The target is a sulfurtransferase TusA family protein from Bacillales.

Target sequence: MSEPTVTESVDARGSYCPGPLMELVKTIKSAQVGDVIEILSNDEGSAKDIPVWVKKMKHELVYRKKVNDYWKIAIRKKH

Starting nanobody, numbered sequentially along the chain: QVQLQESGGGLVQAGGSLRLSCAASGNIDDIFVMGWYRQAPGKERELVASIFISGSTIYADSVKGRFTISRDNAKNTVYLQMNSLKPEDTAVYYCAADDFDNFYKLIEDGGDANYWGQGTQVTVSS

Folding the sequences together gives this model.
């Protein structure tokens, strides 16, 4: 299975909840269906909130992984 | 629709404590964030504390270290434990909630939210 191409990567490290999620929502609104948006966050609360929001809004959680001291979270816009 | 019912307000001496409760009912599965706002006479309504479905919290600088927001998922109730109360904490405290579509109203729009409680008076005497 091929790894998806990230359409846009947003660096939200240094922000606290809900800053990273707000950046993701803003980016999704301007994206095209099918786009893969990655967000970087070192806030543990955001790393928990983002997947919950993504699933409820019926988007796709592509990956969520911790890299050293921060999270990389990618979603695919589905609608 | 979501209904929010507040309780626990009252009169307390400076240095005292109060615990506010906000019970949510209705379409509660749509709620992403709940919180408390307060409005003192002649002042703008301000965010006091918010709690997200994940348990993440936000506090106003003026209450950090003194107030604690918490959630009991079994009761769909949010609490605000207010310790070390000061006369400047005197205000009407409003429970508020936003859904997944509009969660940012509780944090961006200066006290605007999808759902509001009726308010409960907290009075702190010197």
């Amino acid at each position: 299975m091929s790894e998806p191409t990230v359409t846009e990567s947003v660096d939200a490290r240094g922000s606290y909840c809900p800053g990273p999620l707000m950046e993701l929502v803003k980016t999704i609104k301007s994206a095209q269906v099918g786009d893969v948006i990655e967000i970087l966050s070192n806030d543990e609360g955001s790393a928990k909130d983002i997947p919950v929001w993504v699933k409820k809004m019926k988007h796709e959680l592509v990956y969520r992984k911790k890299v050293n001291d921060y999270w990389k979270i990618a979603i695919r816009k589905k609608h | 629709q979501v209904q929010l019912q507040e309780s626990g307000g009252g009169l307390v001496q400076a240095g005292g404590s109060l615990r506010l409760s906000c019970a949510a009912s209705g379409n509660i599965d749509d709620i992403f964030v709940m919180g408390w706002y307060r409005q003192a006479p002649g002042k703008e309504r301000e965010l006091v504390a918010s709690i997200f479905i994940s348990g993440s919290t936000i506090y106003a600088d003026s209450v950090k270290g003194r107030f604690t927001i918490s959630r009991d998922n079994a009761k769909n109730t949010v609490y605000l434990q207010m310790n070390s109360l000061k006369p400047e904490d005197t205000a009407v405290y409003y429970c508020a909630a936003d859904d997944f579509d509009n969660f940012y109203k509780l944090i961006e729009d200066g006290g605007d939210a999808n759902y509001w409680g009726q308010g409960t008076q907290v009075t702190v005497s010197s």

None of these binders has been made or assayed, and all structures and binding effects are computed.

## Step 1: Position 100

Phe100, in the binder's CDR3, is mutated to Leu. The phenylalanine packs against target Val52, Trp53 and Lys56, and its backbone hydrogen-bonds to Trp53.

The mutant is predicted to bind more weakly, so the starting design remains the template on which mutations are made. No reliable pose is obtained. Leucine is hydrophobic but lacks a broad, flat ring, and may cover this helical surface less well.

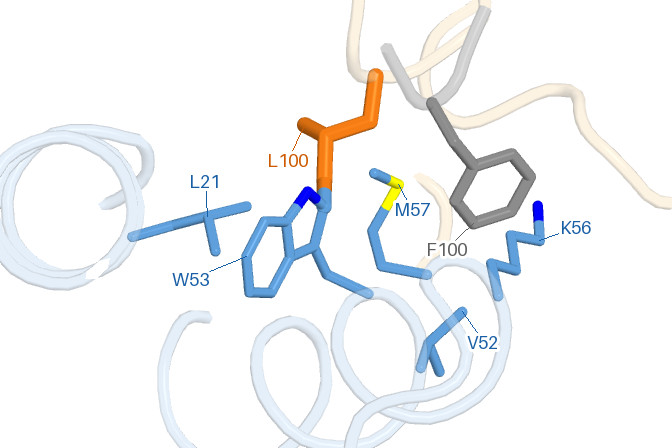
Phe100 to Leu near target Val52, Trp53 and Lys56, with the old side chain in gray, the new one in orange and target residues in blue. In every panel, a dashed line is a polar contact in that particular model; only those that persist from model to model count as bonds in the text.

## Step 2: Positions 56, 103 and 104

The mutations are Ser56 to Ile in CDR2, with Phe103 to Leu and Tyr104 to Phe in CDR3. Ser56 touches target Cys17 and hydrogen-bonds to Asp49. Phe103 lies against target Leu21, Met22, Val25 and Trp53, while Tyr104 only grazes Lys29.

The calculation disfavors the combination, and the template is unchanged. The complex cannot be modelled with confidence. Ile56 cannot replace the serine's side-chain hydrogen bond and Leu103 offers less nonpolar surface, but neither can be singled out as the cause.

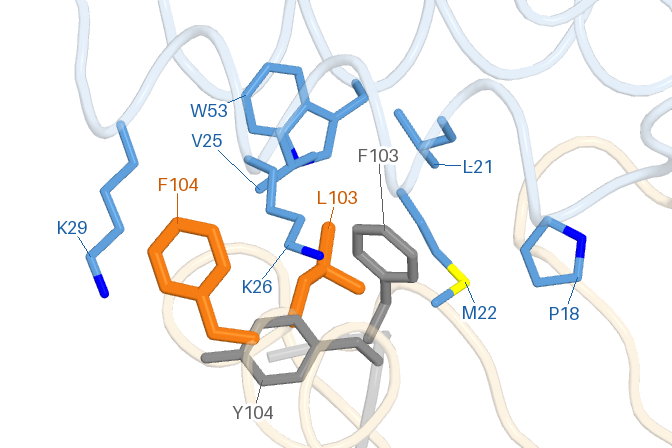
Phe103 to Leu and Tyr104 to Phe, with target Leu21, Met22, Val25, Lys29 and Trp53.

## Step 3: Positions 54 and 103

This step combines Ser54 to Asn with Phe103 to Tyr. Ser54, in CDR2, rests against target Lys48 and Asp49 and hydrogen-bonds to the latter. Phe103 occupies the hydrophobic patch around target Leu21 and Met22.

The predicted effect is negative, and both mutations are dropped. Again the placement of the binder is uncertain. The tyrosine hydroxyl may be poorly accommodated among nonpolar residues, or asparagine may not fit the space beside target Asp49.

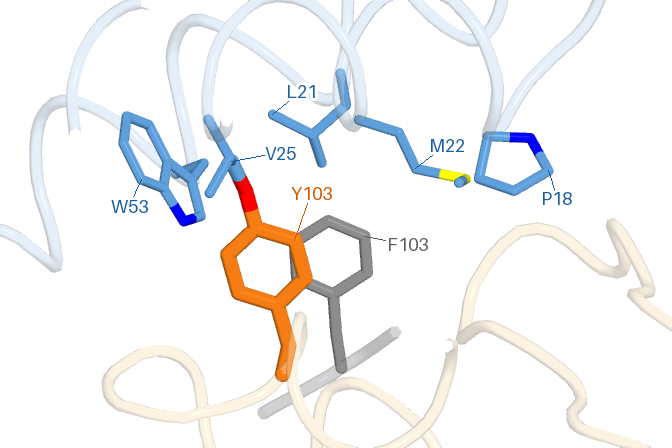
Phe103 to Tyr beside target Leu21, Met22, Val25 and Trp53.

## Step 4: Position 30

In CDR1, Asp30 is changed to Pro. The aspartate forms a salt bridge with target Lys56.

Predicted binding is essentially unchanged, and the template keeps Asp30. Pro30 makes only marginal contact with the lysine, and binder Ile53 loses its packing against target Val52. However, the binder's neighboring Asp29 takes over the salt bridge, which may explain why the mutation is tolerated.

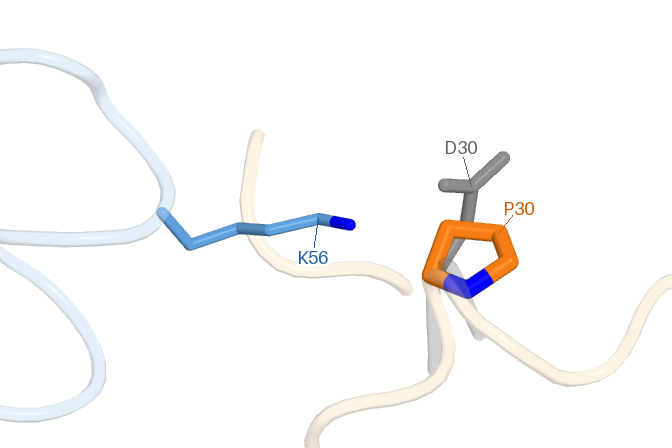
Asp30 to Pro next to target Lys56.

## Step 5: Positions 54, 56 and 103

Ser54 to Thr, Ser56 to Asn and Phe103 to Trp are introduced together. Both serines hydrogen-bond to target Asp49, and Phe103 contacts target Leu21, Met22, Val25 and Trp53.

This variant is predicted to bind more tightly and becomes the template. Thr54 retains the bond to target Asp49 and now packs on Val52 in place of Lys48. Asn56 also keeps its bond to Asp49, while adding one to the backbone of target Gly45. Trp103 reaches target Pro18, though it gives up Trp53. The set appears to preserve the polar anchor while extending the contacts around it, but the share of each mutation is unknown.

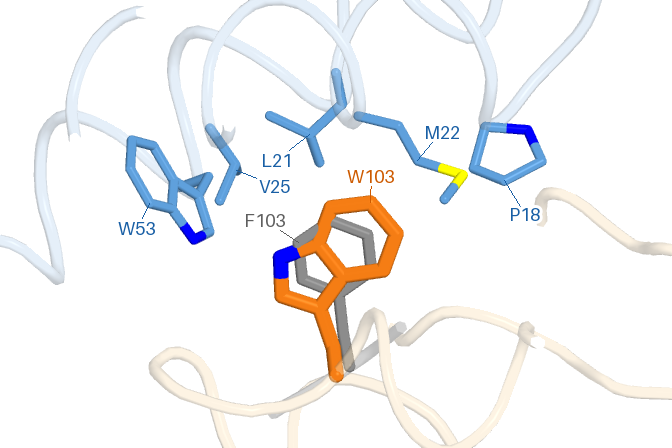
Phe103 to Trp among target Pro18, Leu21, Met22, Val25 and Trp53.

## Step 6: Position 104

Tyr104 to Met is tested alone. In the current template, the tyrosine hydrogen-bonds to target Lys29.

The mutation is predicted to boost binding and is carried forward. Met104 gives up the hydrogen bond and settles against target Met22 and Val25, extending the patch that binder Trp103 covers. Burying a flexible, nonpolar side chain is probably worth more here than a bond to a lysine that water can readily satisfy.

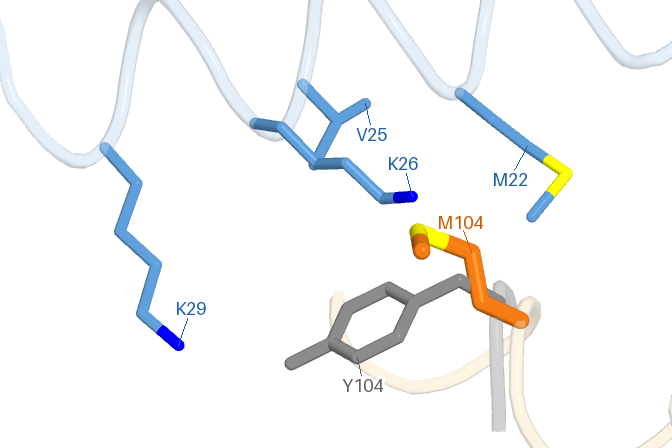
Tyr104 to Met, shown with target Met22, Val25, Lys26 and Lys29.

## Step 7: Position 56

Asn56 is mutated to Tyr. The asparagine packs against target Cys17 and Gly45, with hydrogen bonds to the Gly45 backbone and to Asp49.

By the model, the mutant is less likely to bind, and Asn56 stays. Tyr56 lies against target Cys17 and Pro18 and bonds to the Cys17 backbone, but the links to Gly45 and Asp49 are gone. A compact polar group seems better matched to this site than a long aromatic one.

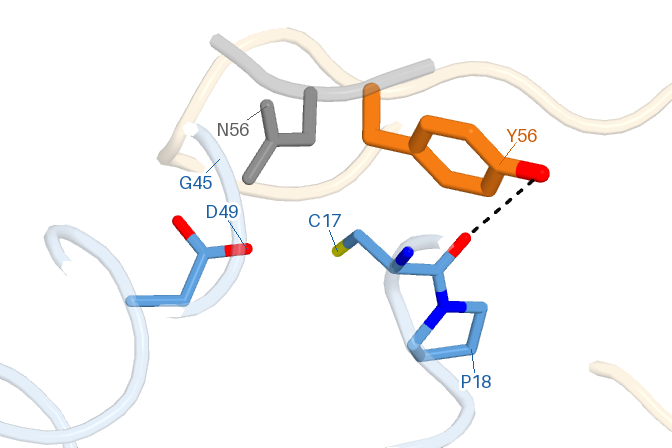
Asn56 to Tyr near target Cys17, Pro18, Gly45 and Asp49.

## Step 8: Position 107

The next mutation is Ile107 to Glu, in CDR3. The isoleucine packs against target Pro18.

Binding is predicted to diminish, so the template is retained. Glu107 hardly reaches the proline. A carboxylate is costly to remove from water and gains little from a nonpolar ring, which probably accounts for the loss.

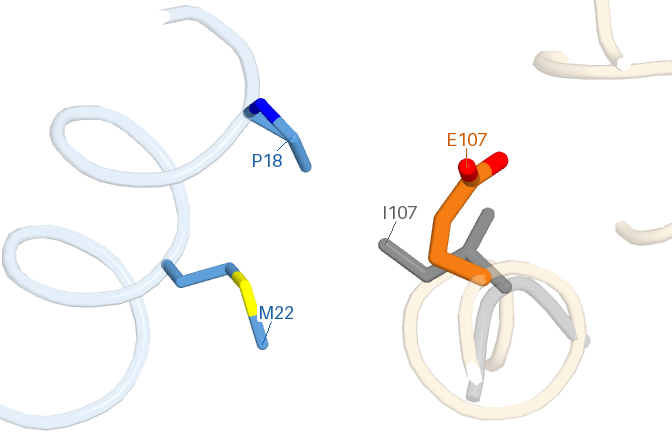
Ile107 to Glu beside target Pro18 and Met22.

## Step 9: Position 32

Phe32, in CDR1, is changed to His. Its ring packs against target Leu21 and Trp53.

The calculation strongly disfavors this mutation, and it is discarded. His32 makes only glancing contact with those residues. Although histidine is aromatic, it is smaller and more polar, and likely leaves this hydrophobic site poorly filled.

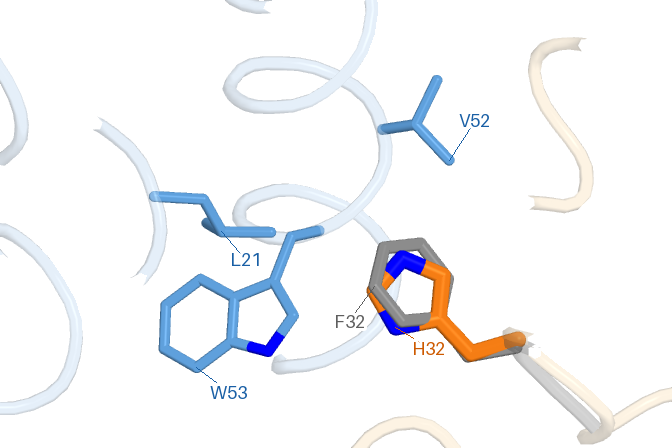
Phe32 to His, with target Leu21, Val52 and Trp53.

## Step 10: Position 32

Phe32 to Ile places an aliphatic side chain where the phenyl ring meets target Leu21 and Trp53.

The mutant is predicted to bind much more weakly, and Phe32 is kept. The model yields no dependable pose. Taken with the histidine result, this suggests that neither hydrophobicity nor aromaticity alone is enough, and that the site needs the size and shape of a nonpolar ring.

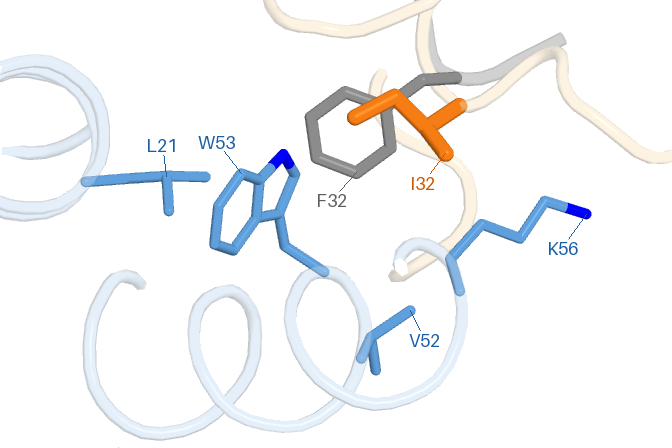
Phe32 to Ile, with target Leu21, Val52, Trp53 and Lys56.

## Step 11: Position 100

Phe100 is mutated to Arg. The phenylalanine still covers target Val52, Trp53 and Lys56, with a backbone hydrogen bond to Trp53.

The predicted effect is negative, leaving the template as it is. Arg100 preserves that bond, adds one to the backbone of target Lys56, and lies along Lys56 and Met57. Packing against Val52 and Trp53 disappears, as do the salt bridge from binder Asp30 and the contact of binder Asp101 with target Met57. The added hydrogen bond apparently cannot make up for the missing ring, and a positive charge near Lys56 may add to the cost.

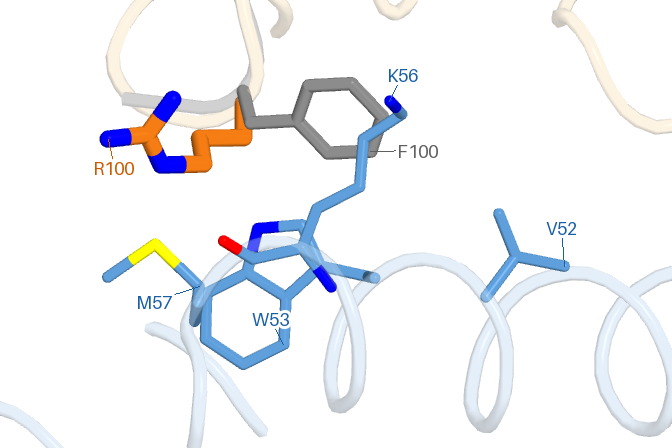
Phe100 to Arg near target Val52, Trp53, Lys56 and Met57.

## Step 12: Position 107

Ile107, which rests on target Pro18, is changed to Phe.

The calculation favors the mutant, which becomes the template. Phe107 also packs on Pro18, and binder Ile58 gains contact with target Cys17. In this model, binder Phe52 loses contact with Pro18 and binder Asn56 loses its bond to target Gly45. These shifts do not clearly explain the gain, although aromatic rings often stack well on proline, and a nonpolar preference would agree with the glutamate result.

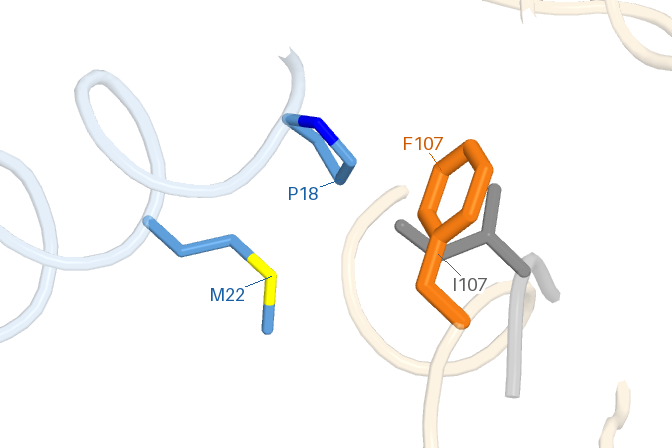
Ile107 to Phe beside target Pro18 and Met22.

## Step 13: Positions 58 and 98

Ile58 to Val in CDR2 is paired with Asp98 to Ala in CDR3. Ile58 touches target Cys17 and Pro18, whereas Asp98 has no persistent contact with the target.

The pair is predicted to bind more tightly, and both mutations are adopted. Val58 keeps the isoleucine's partners, Ala98 stays off the interface, and binder Met104 now also packs against target Lys26. A small adjustment of CDR3 might be responsible, but the effect cannot be assigned to either mutation.

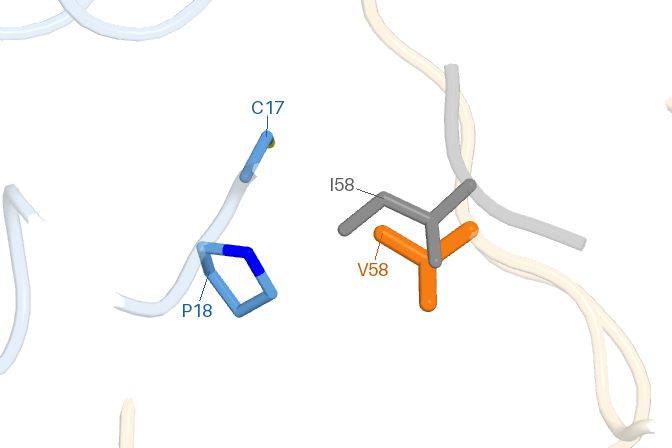
Ile58 to Val against target Cys17 and Pro18.

## Step 14: Positions 34, 99, 101 and 110

This step introduces Met34 to Thr in CDR1, with Asp99 to Thr, Asp101 to Ala and Gly110 to Ser in CDR3. Only Asp101 makes steady contact with the target, at Met57.

By the model, this variant is more likely to bind, and it becomes the template. Ala101 just brushes Met57, and the other new residues make no lasting target contact. Binder Trp103 recovers its packing on target Val25, while the Asp30 salt bridge and the contact of binder Ile53 with target Val52 are lost. The contacts offer no clear explanation, and changes in loop shape or charge may contribute.

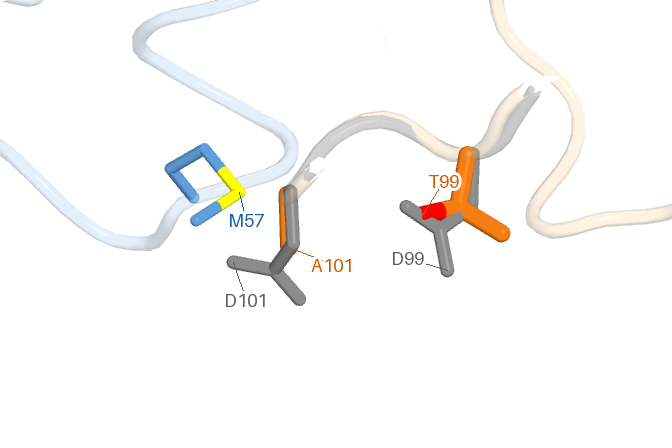
Asp101 to Ala and Asp99 to Thr, with target Met57.

## Step 15: Positions 58, 100, 101 and 107

Val58 to Ile, Phe100 to Asn, Ala101 to Thr and Phe107 to Arg are made together. Val58 contacts target Cys17 and Pro18, and Phe107 contacts Pro18 and Met22. Phe100 covers target Val52, Trp53 and Lys56, and Ala101 skims Met57.

The combination is predicted to diminish binding greatly and is not kept. No convincing pose emerges. Replacing the phenyl rings with polar or charged groups is the likeliest cause, consistent with earlier steps at positions 100 and 107, though no mutation is isolated here.

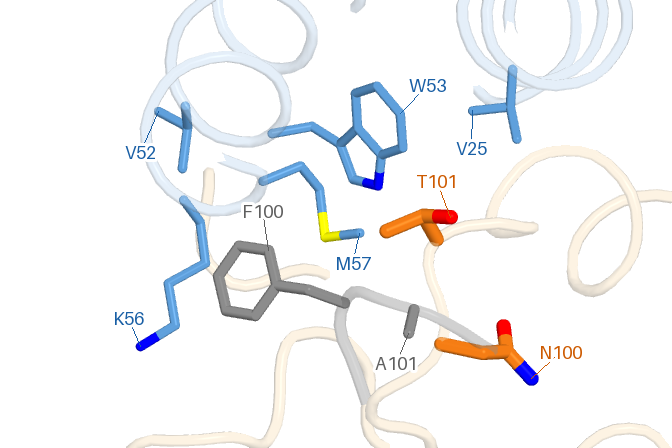
Phe100 to Asn and Ala101 to Thr, laid onto the template's pose near target Val52, Trp53, Lys56 and Met57.

## Step 16: Position 100

Phe100 to Leu is now made in the current template, where the ring again packs against target Val52, Trp53 and Lys56.

The mutant is predicted to bind more weakly, and Phe100 remains. This time a pose is obtained. Leu100 keeps the backbone bond to Trp53 but packs only against Lys56. Binder Ile53 gains contact with target Val52 and Lys56, and binder Asn56 with target Asp49, yet these do not appear to compensate. As with arginine, the lost packing on Val52 and Trp53 is the probable cause.

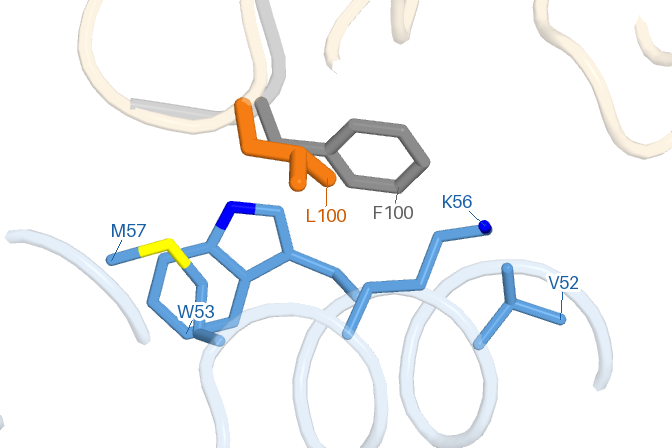
Phe100 to Leu beside target Val52, Trp53, Lys56 and Met57.

## Step 17: Positions 53 and 109

Ile53 to Val in CDR2 accompanies Asp109 to Gly in CDR3. Ile53 lightly touches target Val52, and Asp109 has no stable contact with the target.

The predicted effect is neutral, and the template is left unchanged. Val53 is similarly peripheral and Gly109 stays off the interface, although binder Phe107 loses contact with target Met22. Neither mutated position seems to contribute much in this template.

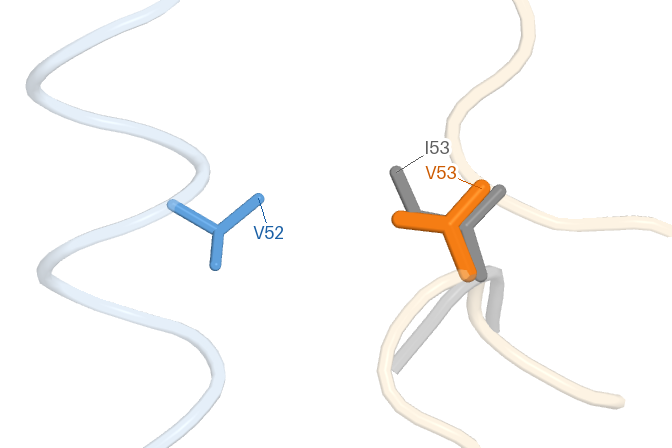
Ile53 to Val near target Val52.

## Final design and target preferences

The best design is the template from step 14, which accumulates the mutations of steps 5, 6, 12, 13 and 14. It is predicted to bind far more tightly than the starting nanobody, and its interface is modelled with confidence.

Final sequence: QVQLQESGGGLVQAGGSLRLSCAASGNIDDIFVTGWYRQAPGKERELVASIFITGNTVYADSVKGRFTISRDNAKNTVYLQMNSLKPEDTAVYYCAAATFANWMKLFEDSGDANYWGQGTQVTVSS

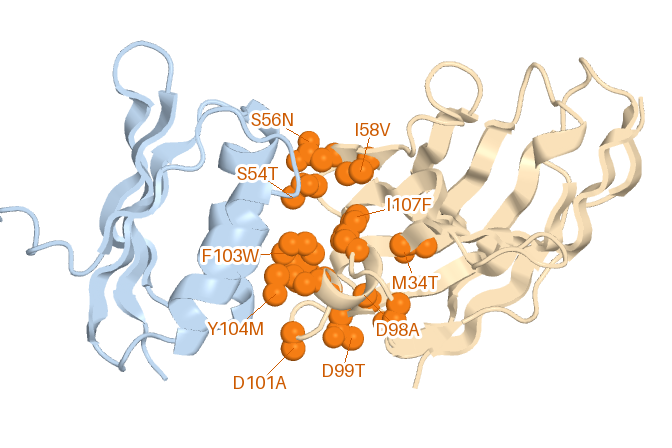
The final complex, with the target in pale blue, the binder in pale orange and side chains that differ from the start as orange spheres.

The predictions favor a largely hydrophobic interface built on aromatic residues. Binder Phe32 covers target Leu21 and Trp53, and binder Phe100 covers Val52, Trp53 and Lys56. Every replacement tried at these positions is disfavored, including aliphatic ones. Trp103, adopted as part of a set, spans target Pro18, Leu21, Met22 and Val25. Beside it, the calculation prefers flexible, nonpolar Met104 against target Met22, Val25 and Lys26, and aromatic Phe107 against Pro18 and Met22. Binder Phe52 and Val58 complete the nonpolar cover of target Cys17 and Pro18.

The main polar anchor is target Asp49, which in the models suits compact hydrogen-bond donors at binder positions 54 and 56. Thr54 and Asn56 fill this role, with Asn56 also bonding to the backbone of target Gly45. The salt bridge to target Lys56 and the hydrogen bond to Lys29 appear dispensable. The predictions argue against smaller or polar substitutes for Phe32 and Phe100, charged residues at positions 100 and 107, and a bulky side chain at position 56 that abandons Asp49.